Changes to a minibinder against a halobacterial ASCH domain-containing protein

The target was an ASCH domain-containing protein from Halobacteria.

Target sequence: MSESDPADASANDPADLLPNDRVKQAALSGDVTQLHRGNRYGEEGDTFDIDGVTFELTEVTERKLGDMTDEDAKREGSPSLAAYKERMVEAHGGNFEWDDDADVVRHQFARVE

Starting binder sequence: HINFERMTVEQLLYRLFYYFRELRDADSIFFRELAQYVFYAIQELRRRRERGRLSDDQEMVFSFFEDEAKNFFQRFFNQ

In silico complex, binder last:
């Protein structure tokens, strides 16, 4: 039993944290400074690059989706939690039900010079 | 009988939401059938993403489902 290896065997790559170009560009501009994913994409201190710019994971927190706040949504590029939820509902065609009990991982990151 | 290729991206995302809710009920007698439906729905959405057919928000929602599927299939294949 090795605590040093379990994350490597099933770990995601920090480079895959940001799933599309829009979010990557928002991270480069400073408009997005965190993202919730359904899995852990790295540990605090891990780095990833966007267009040659290095970012570092500054906090990685396991939480419930219902723990999201307006501030979380703003850090992820939405003007409010309500707007964030509307985006998710619209992406599902209006039949989505927000599940406060869903497990998520908040990844906060900052540009490293 | 389920033809995922005829569904819209919205319908596929809703189907994944529904299938994962059913799978979270650990005692579902349809476990393997639901797992197959998750697999095929994800494969169709991957094809749509490769063809540029997902909006930015749909890509983010799909990425959550890909995360969940990775955890599920790793558990499934390790049993």
């Amino acid at each position: 039993m090795s605590e040093s290896d379990p994350a490597d065997a099933s770990a995601n790559d920090p480079a895959d944290l940001l799933p599309n170009d829009r979010v990557k560009q928002a991270a480069l501009s400073g408009d997005v400074t965190q993202l919730h994913r359904g899995n852990r994409y790295g540990e605090e201190g891990d780095t990833f690059d966007i267009d040659g710019v290095t970012f570092e994971l500054t906090e990685v927190t396991e939480r419930k989706l219902g723990d999201m706040t307006d501030e979380d949504a703003k850090r992820e590029g939405s003007p409010s939690l309500a707007a964030y939820k509307e985006r998710m509902v619209e992406a599902h065609g209006g039949n989505f039900e927000w599940d406060d009990d869903a497990d998520v991982v908040r990844h906060q990151f900052a540009r490293v010079e | 009988h389920i033809n995922f290729e005829r569904m819209t991206v919205e319908q596929l995302l809703y189907r994944l939401f529904y299938y994962f809710r059913e799978l979270r009920d650990a005692d579902s007698i349809f476990f393997r059938e639901l797992a197959q439906y998750v697999f095929y729905a994800i494969q169709e959405l991957r094809r749509r993403r490769e063809r540029g057919r997902l909006s930015d928000d749909q890509e983010m929602v799909f990425s959550f489902f890909e995360d969940e599927a990775k955890n599920f299939f790793q558990r499934f294949f390790n049993q």

All structures and binding outcomes here were predicted from models of the complex, and none was measured.

The first trial made the change S63A in the binder's third helix, and the variant was predicted to bind more tightly than the starting sequence. S63 had rested against target P19 and made a backbone hydrogen bond to target R37. Alanine kept only the P19 contact, while binder D67 gained packing against R37 and binder F64 lost it against target H36. A small nonpolar side chain probably suited the proline ring better than a hydroxyl did. This variant became the parent sequence.

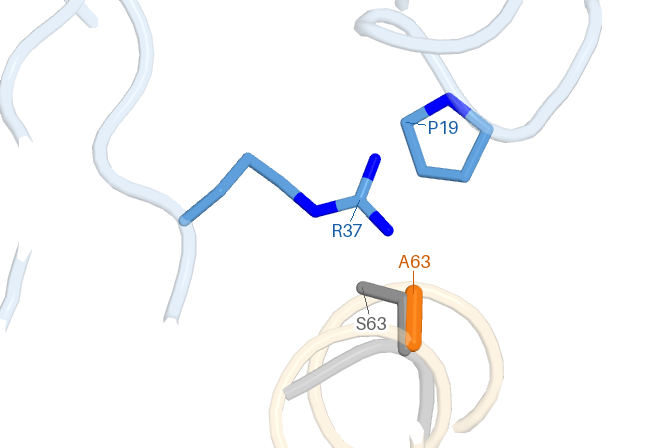
S63A beside target P19 and R37, with the old side chain in gray, the new one in orange and the target residues in blue. The close-ups each come from a single predicted structure, whose polar contacts are dashed; the text goes by what most predictions agree on, which may be fewer bonds.

The next trial paired E59A with D67E, both in the third helix, and against the parent sequence the modelled binding was far weaker. Binder E59 had touched and hydrogen bonded to target N20. Binder D67 had formed a salt bridge with target R37 and hydrogen bonds to Y41 and the G38 backbone. The variant could not be placed reliably on the target, so its contacts were unknown, and this trial could not divide the blame. Both changes were dropped.

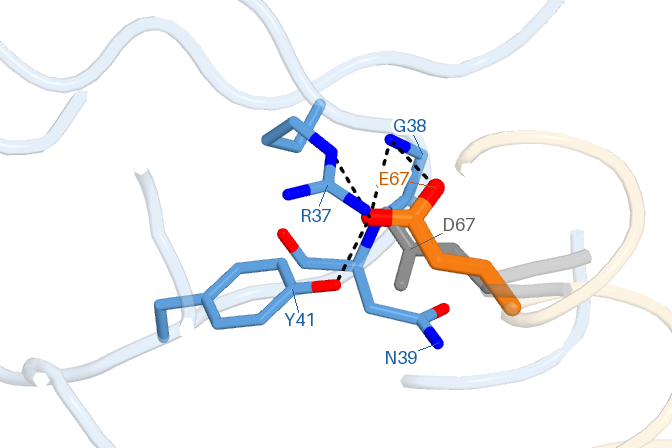
D67E with target R37, G38, N39 and Y41.

Following E10A in the first helix and M60D in the third, predicted binding was greatly reduced. Binder E10 had only grazed target residues E90 to G93, whereas M60 had lain against the target's nonpolar P19 and L35. No dependable bound arrangement emerged. Burying a charge on that hydrophobic patch was a plausible cause, although M60D was not tested alone. The parent sequence stayed.

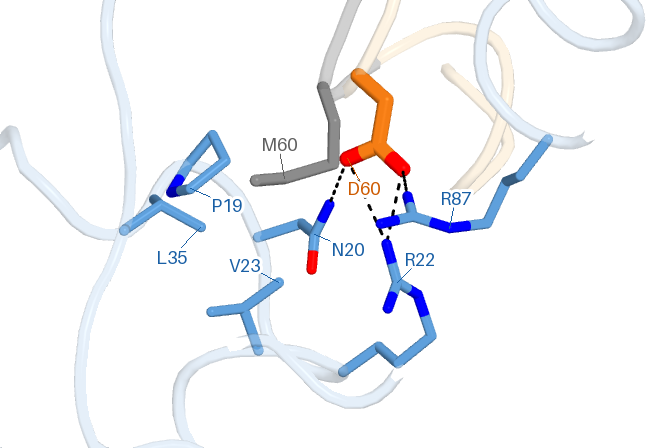
M60D among target P19, N20, R22, V23, L35 and R87.

With Y14N in the first helix and Q58Y in the third, recognition of the target was expected to deteriorate. Each new side chain kept its predecessor's partner, target N95 for position 14 and A91 for position 58. However, binder M60 left target P19 and L35 for Y84, R87 and M88, and binder D56 lost its backbone hydrogen bond to target N20. That rearrangement may have caused the loss, but it could not be assigned to either change, and neither was kept.

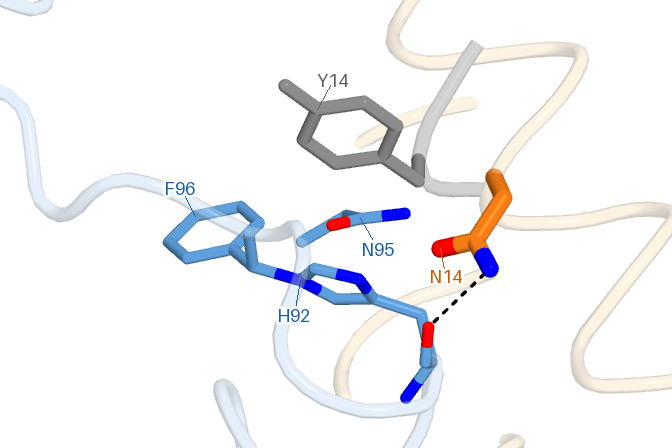
Y14N near target H92, N95 and F96.

The A63L variant looked, in the model, like a much worse binder than the parent sequence. Alanine had fitted against target P19, but with leucine the binder had no trustworthy placement. Since both serine and alanine had been accommodated, the likely explanation was that only a small side chain had room beside the proline. A63 was retained.

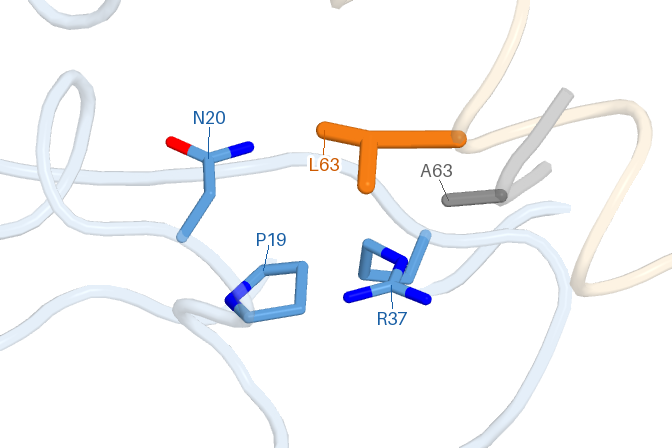
A63L beside target P19, N20 and R37.

For D56I, in the third helix, the prediction was weakened binding relative to the parent sequence. The aspartate had made a salt bridge with target R22 and a backbone hydrogen bond to N20. Isoleucine gave up both and leaned on target V23 instead. Binder L54 gained a backbone hydrogen bond to R22, but farther along the helix N71 lost its bond to the target's G38 backbone. Hydrophobic contact seemed a poor exchange for the polar interactions, and the change was discarded.

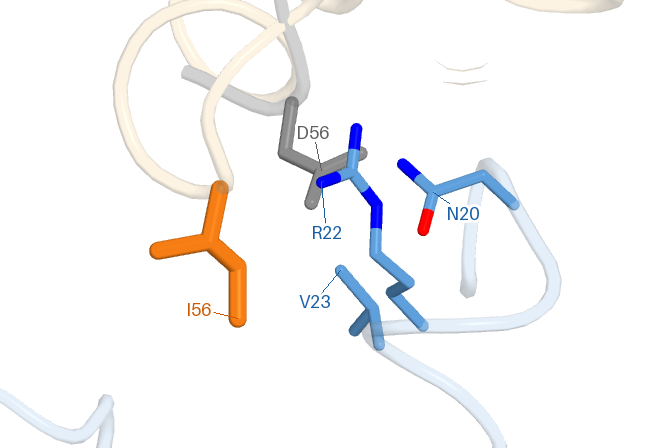
D56I with target N20, R22 and V23.

E10I gave a binder predicted to be roughly on par with the parent sequence. The glutamate had only brushed target E90, A91, H92 and G93, where a helix ran into a loop, and isoleucine made similarly faint contact with A91 to G93. Neither side chain appeared engaged enough for its chemistry to matter much. E10 stayed.

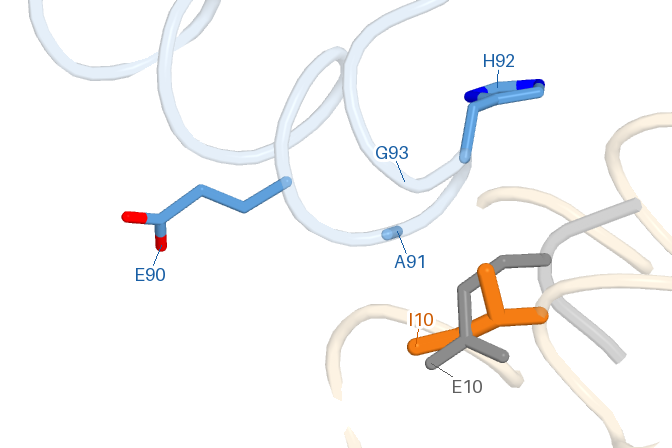
E10I near target E90, A91, H92 and G93.

R24K in the first helix was then combined with E59L in the third, and versus the parent sequence this variant was computed to bind more tightly. Lysine preserved the arginine's salt bridge with target D99. Leucine lost the glutamate's hydrogen bond to target N20 but still lay against that residue, which binder D56 now also packed against. Binder D57 lost its contacts with target R87, and binder V61 its packing with target M88. Leucine may have covered N20 at a lower cost in displaced water than a carboxylate, although neither change was isolated. Both entered the parent sequence.

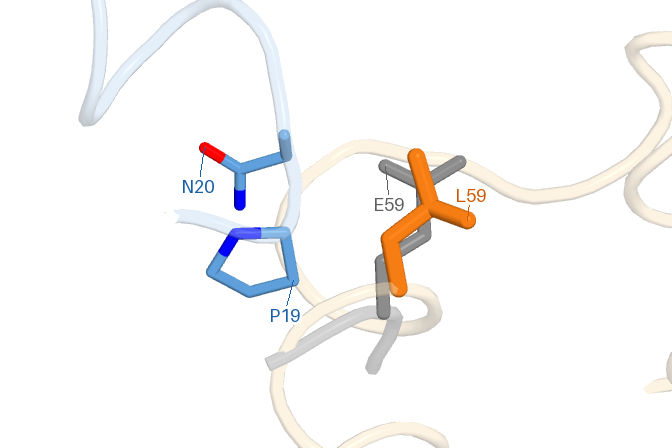
E59L beside target P19 and N20.

After D56Y, modelled binding to the target fell sharply. The aspartate had contacted target N20 and R22, with a backbone hydrogen bond to N20. Tyrosine instead lay against R22, V23 and R87, and the binder shifted on the target. Binder D57 switched its salt bridge from target R22 to R87, while the distant F17 and K70 lost packing with target N95 and a hydrogen bond to the S10 backbone, respectively. The bulky ring probably forced the shift. It was not carried forward.

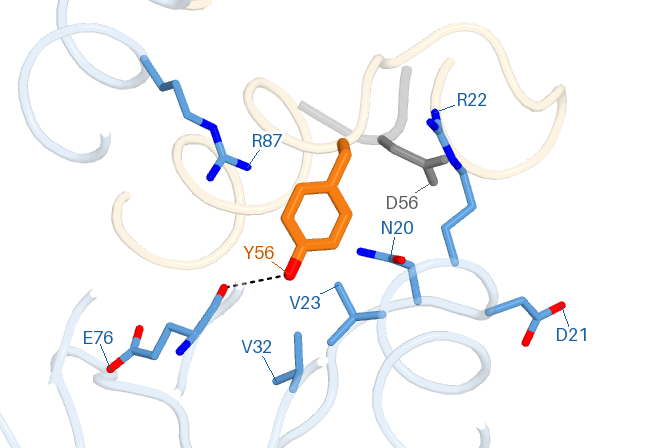
D56Y among target residues including N20, R22, V23 and R87.

When D67E was made alone, recognition of the target was predicted to deteriorate severely. Glutamate reproduced the aspartate's contacts, including the salt bridge with target R37 and the hydrogen bonds to G38 and Y41, so the local contacts did not explain the result. Nearby, however, binder A63 and N71 lost hydrogen bonds to target R37 and G38, suggesting that the extra methylene disturbed the fit of the helix. This change could also have been enough to account for the earlier loss with E59A. D67 was kept.

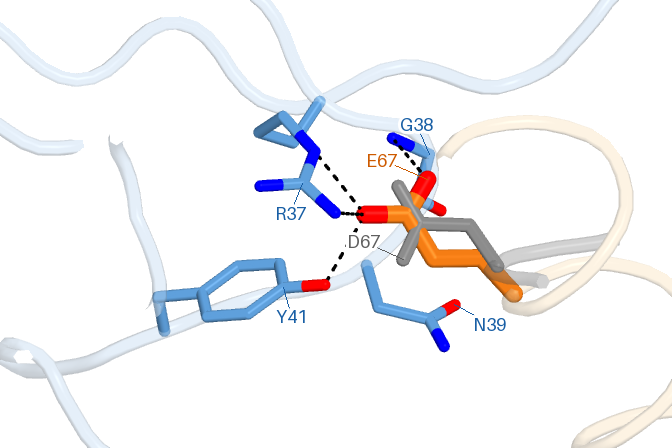
D67E beside target R37, G38, N39 and Y41.

The D56E variant appeared neither better nor worse than the parent sequence in predicted binding. Glutamate retained the backbone hydrogen bond to target N20 and the packing with N20 and R22. It added hydrogen bonds to the backbone of target D21 and R22, but also brought its negative charge close to that of D21. The new bonds and the repulsion may have cancelled, and D56 remained.

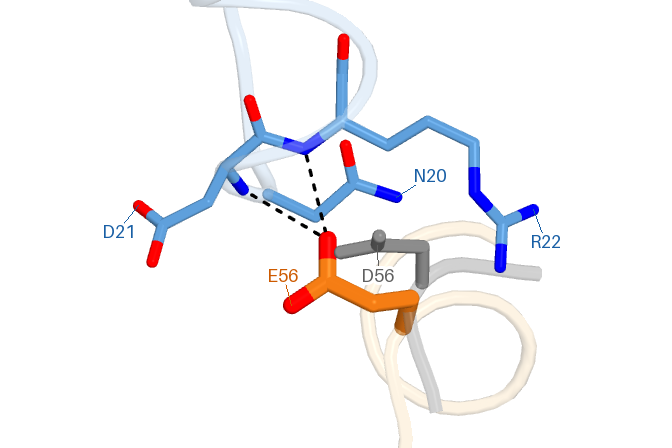
D56E with target N20, D21 and R22.

For L59D, the computed verdict was greatly weakened binding relative to the parent sequence. Aspartate replaced leucine's packing against target N20 with a hydrogen bond. Binder D56 also stopped packing against N20, and binder D57 traded its salt bridge with target R22 for one with R87. Since both glutamate and leucine had packed against N20, covering that residue seemed to matter more than bonding to it. Aspartate's low helix propensity may have contributed too. Leucine stayed.

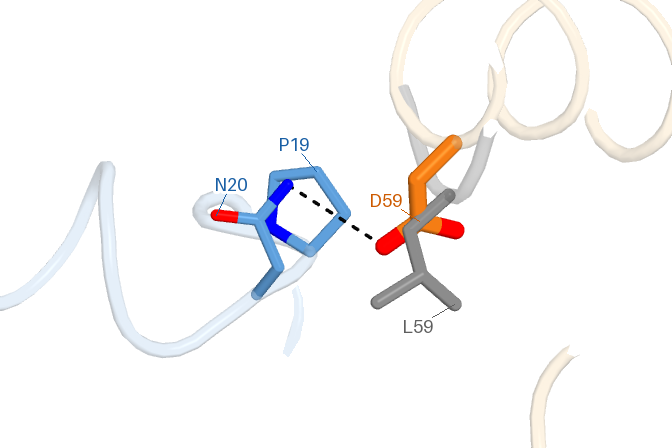
L59D beside target P19 and N20.

N71L, in the third helix, left predicted affinity about level with that of the parent sequence. Asparagine had hydrogen bonded to target N39 and the G38 backbone, whereas leucine simply rested on N39. Binder V61 and F64 gained packing with target M88 and G38, respectively, which may have made up for the missing bonds. The change was not adopted.

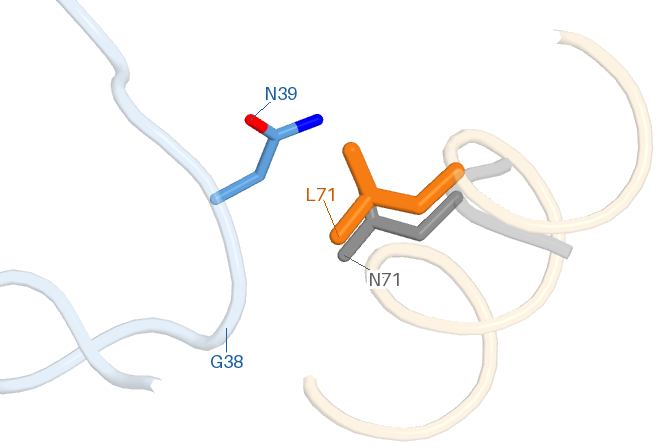
N71L near target G38 and N39.

Set against the parent sequence, the variant with F65Y in the third helix bound more tightly in the prediction. Phenylalanine had packed against target H92, and tyrosine kept that contact while adding a hydrogen bond to the histidine. In the binder's first helix, E10 settled against target H92 and G93 and L13 against A91, although F17 lost contact with target N95. The hydroxyl probably helped by supplying a polar partner for H92 without sacrificing the aromatic ring. F65Y joined the parent sequence.

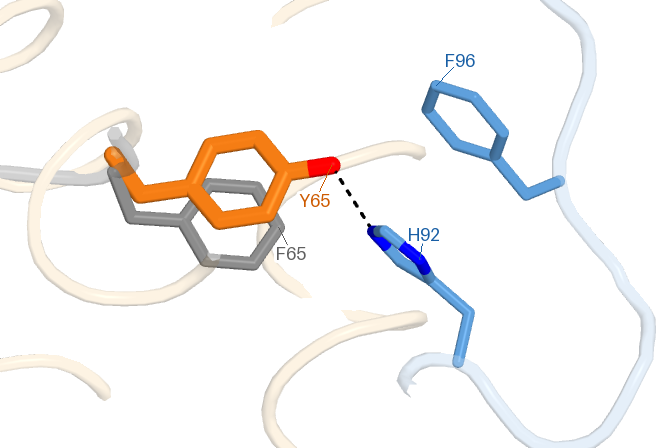
F65Y with target H92 and F96.

Following F64Y and K70Q, both in the third helix, predicted binding was essentially unaltered. F64 had contacted target R37 and G38, and tyrosine kept only G38. Like the lysine, Q70 hydrogen bonded to target N12 and the S10 backbone, and it added a bond to N39 while losing the packing with S10. Either both changes were tolerated or their effects offset each other. Neither was carried forward.

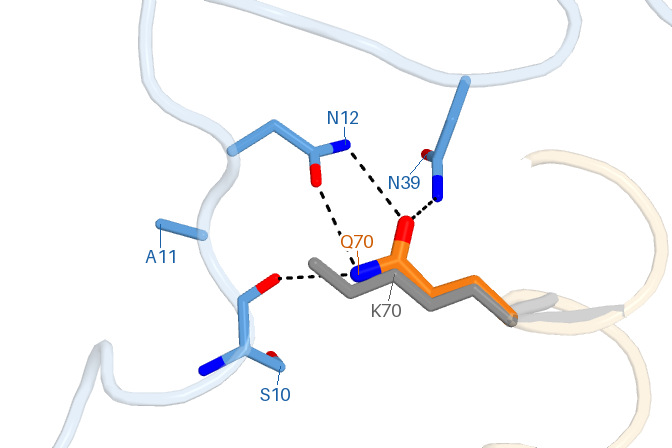
K70Q among target S10, A11, N12 and N39.

With Y14Q, recognition of the target was expected to continue much as before. Glutamine maintained the tyrosine's contact with target N95 and also reached H92, hydrogen bonding to its backbone. Binder Q74 gained packing with target S10, while binder L13 lost it with target A91. The aromatic ring therefore seemed dispensable, but replacing it brought no clear benefit, and Y14 stayed.

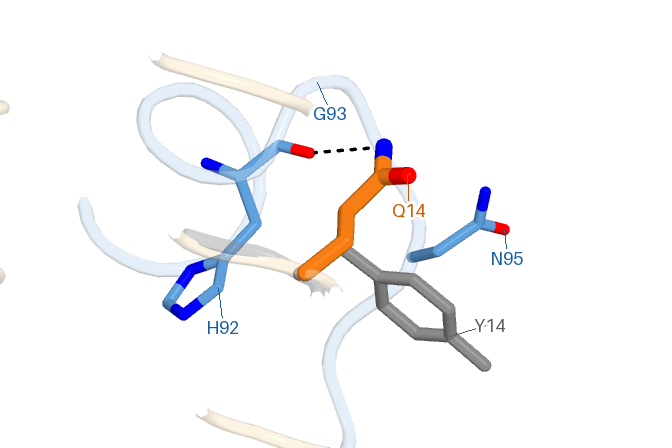
Y14Q near target H92, G93 and N95.

The D67I variant looked like a far worse binder than the parent sequence when modelled. Aspartate had nestled against target R37, G38, N39 and Y41, and isoleucine could supply neither its salt bridge nor its side-chain hydrogen bonds. The model found no reliable way to seat the variant. Together with D67E, this suggested that the site needed both the carboxylate and its short reach. The change was rejected.

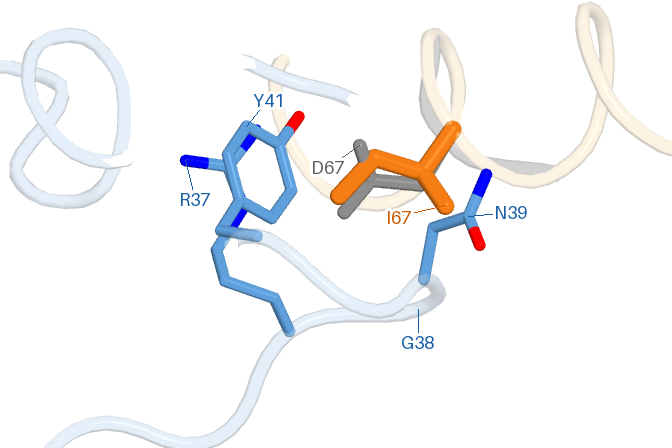
D67I laid onto the pose of the parent sequence, with target R37, G38, N39 and Y41.

The best design overall carried R24K, E59L, S63A and F65Y. It was predicted to bind far better than the starting sequence, and its interface was modelled with confidence.

Final binder sequence: HINFERMTVEQLLYRLFYYFRELKDADSIFFRELAQYVFYAIQELRRRRERGRLSDDQLMVFAFYEDEAKNFFQRFFNQ

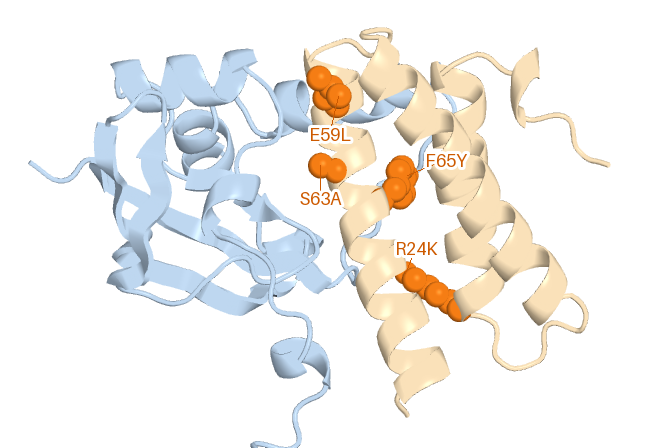
The whole final complex, with the target in pale blue, the binder in pale orange and the side chains that differ from the start as orange spheres.

The predictions favored a binder whose third helix carried most of the interface. They called for aspartate at position 67, facing target R37, G38 and Y41, and a small residue at 63, with alanine the best tried against target P19. Position 56 accepted either acidic residue beside target N20 and R22, and binder D57 formed salt bridges with target R22 and R87. Leucine at 59 suited target N20, and tyrosine at 65 gave target H92 both packing and a hydrogen bond. Methionine at 60 covered target P19, V23 and L35, although the evidence that it had to be nonpolar came from a paired change.

The binder's first helix added F17 against target F96 and salt bridges from R21 and K24 to target E97 and D99. Binder positions 10, 14 and 71 tolerated the single changes tried, as did 64 and 70 when changed together. The predictions argued against lengthening or removing the acid at 67, adding bulk at 63, placing a hydrophobic or aromatic side chain at 56, and putting aspartate at 59 or, probably, at 60.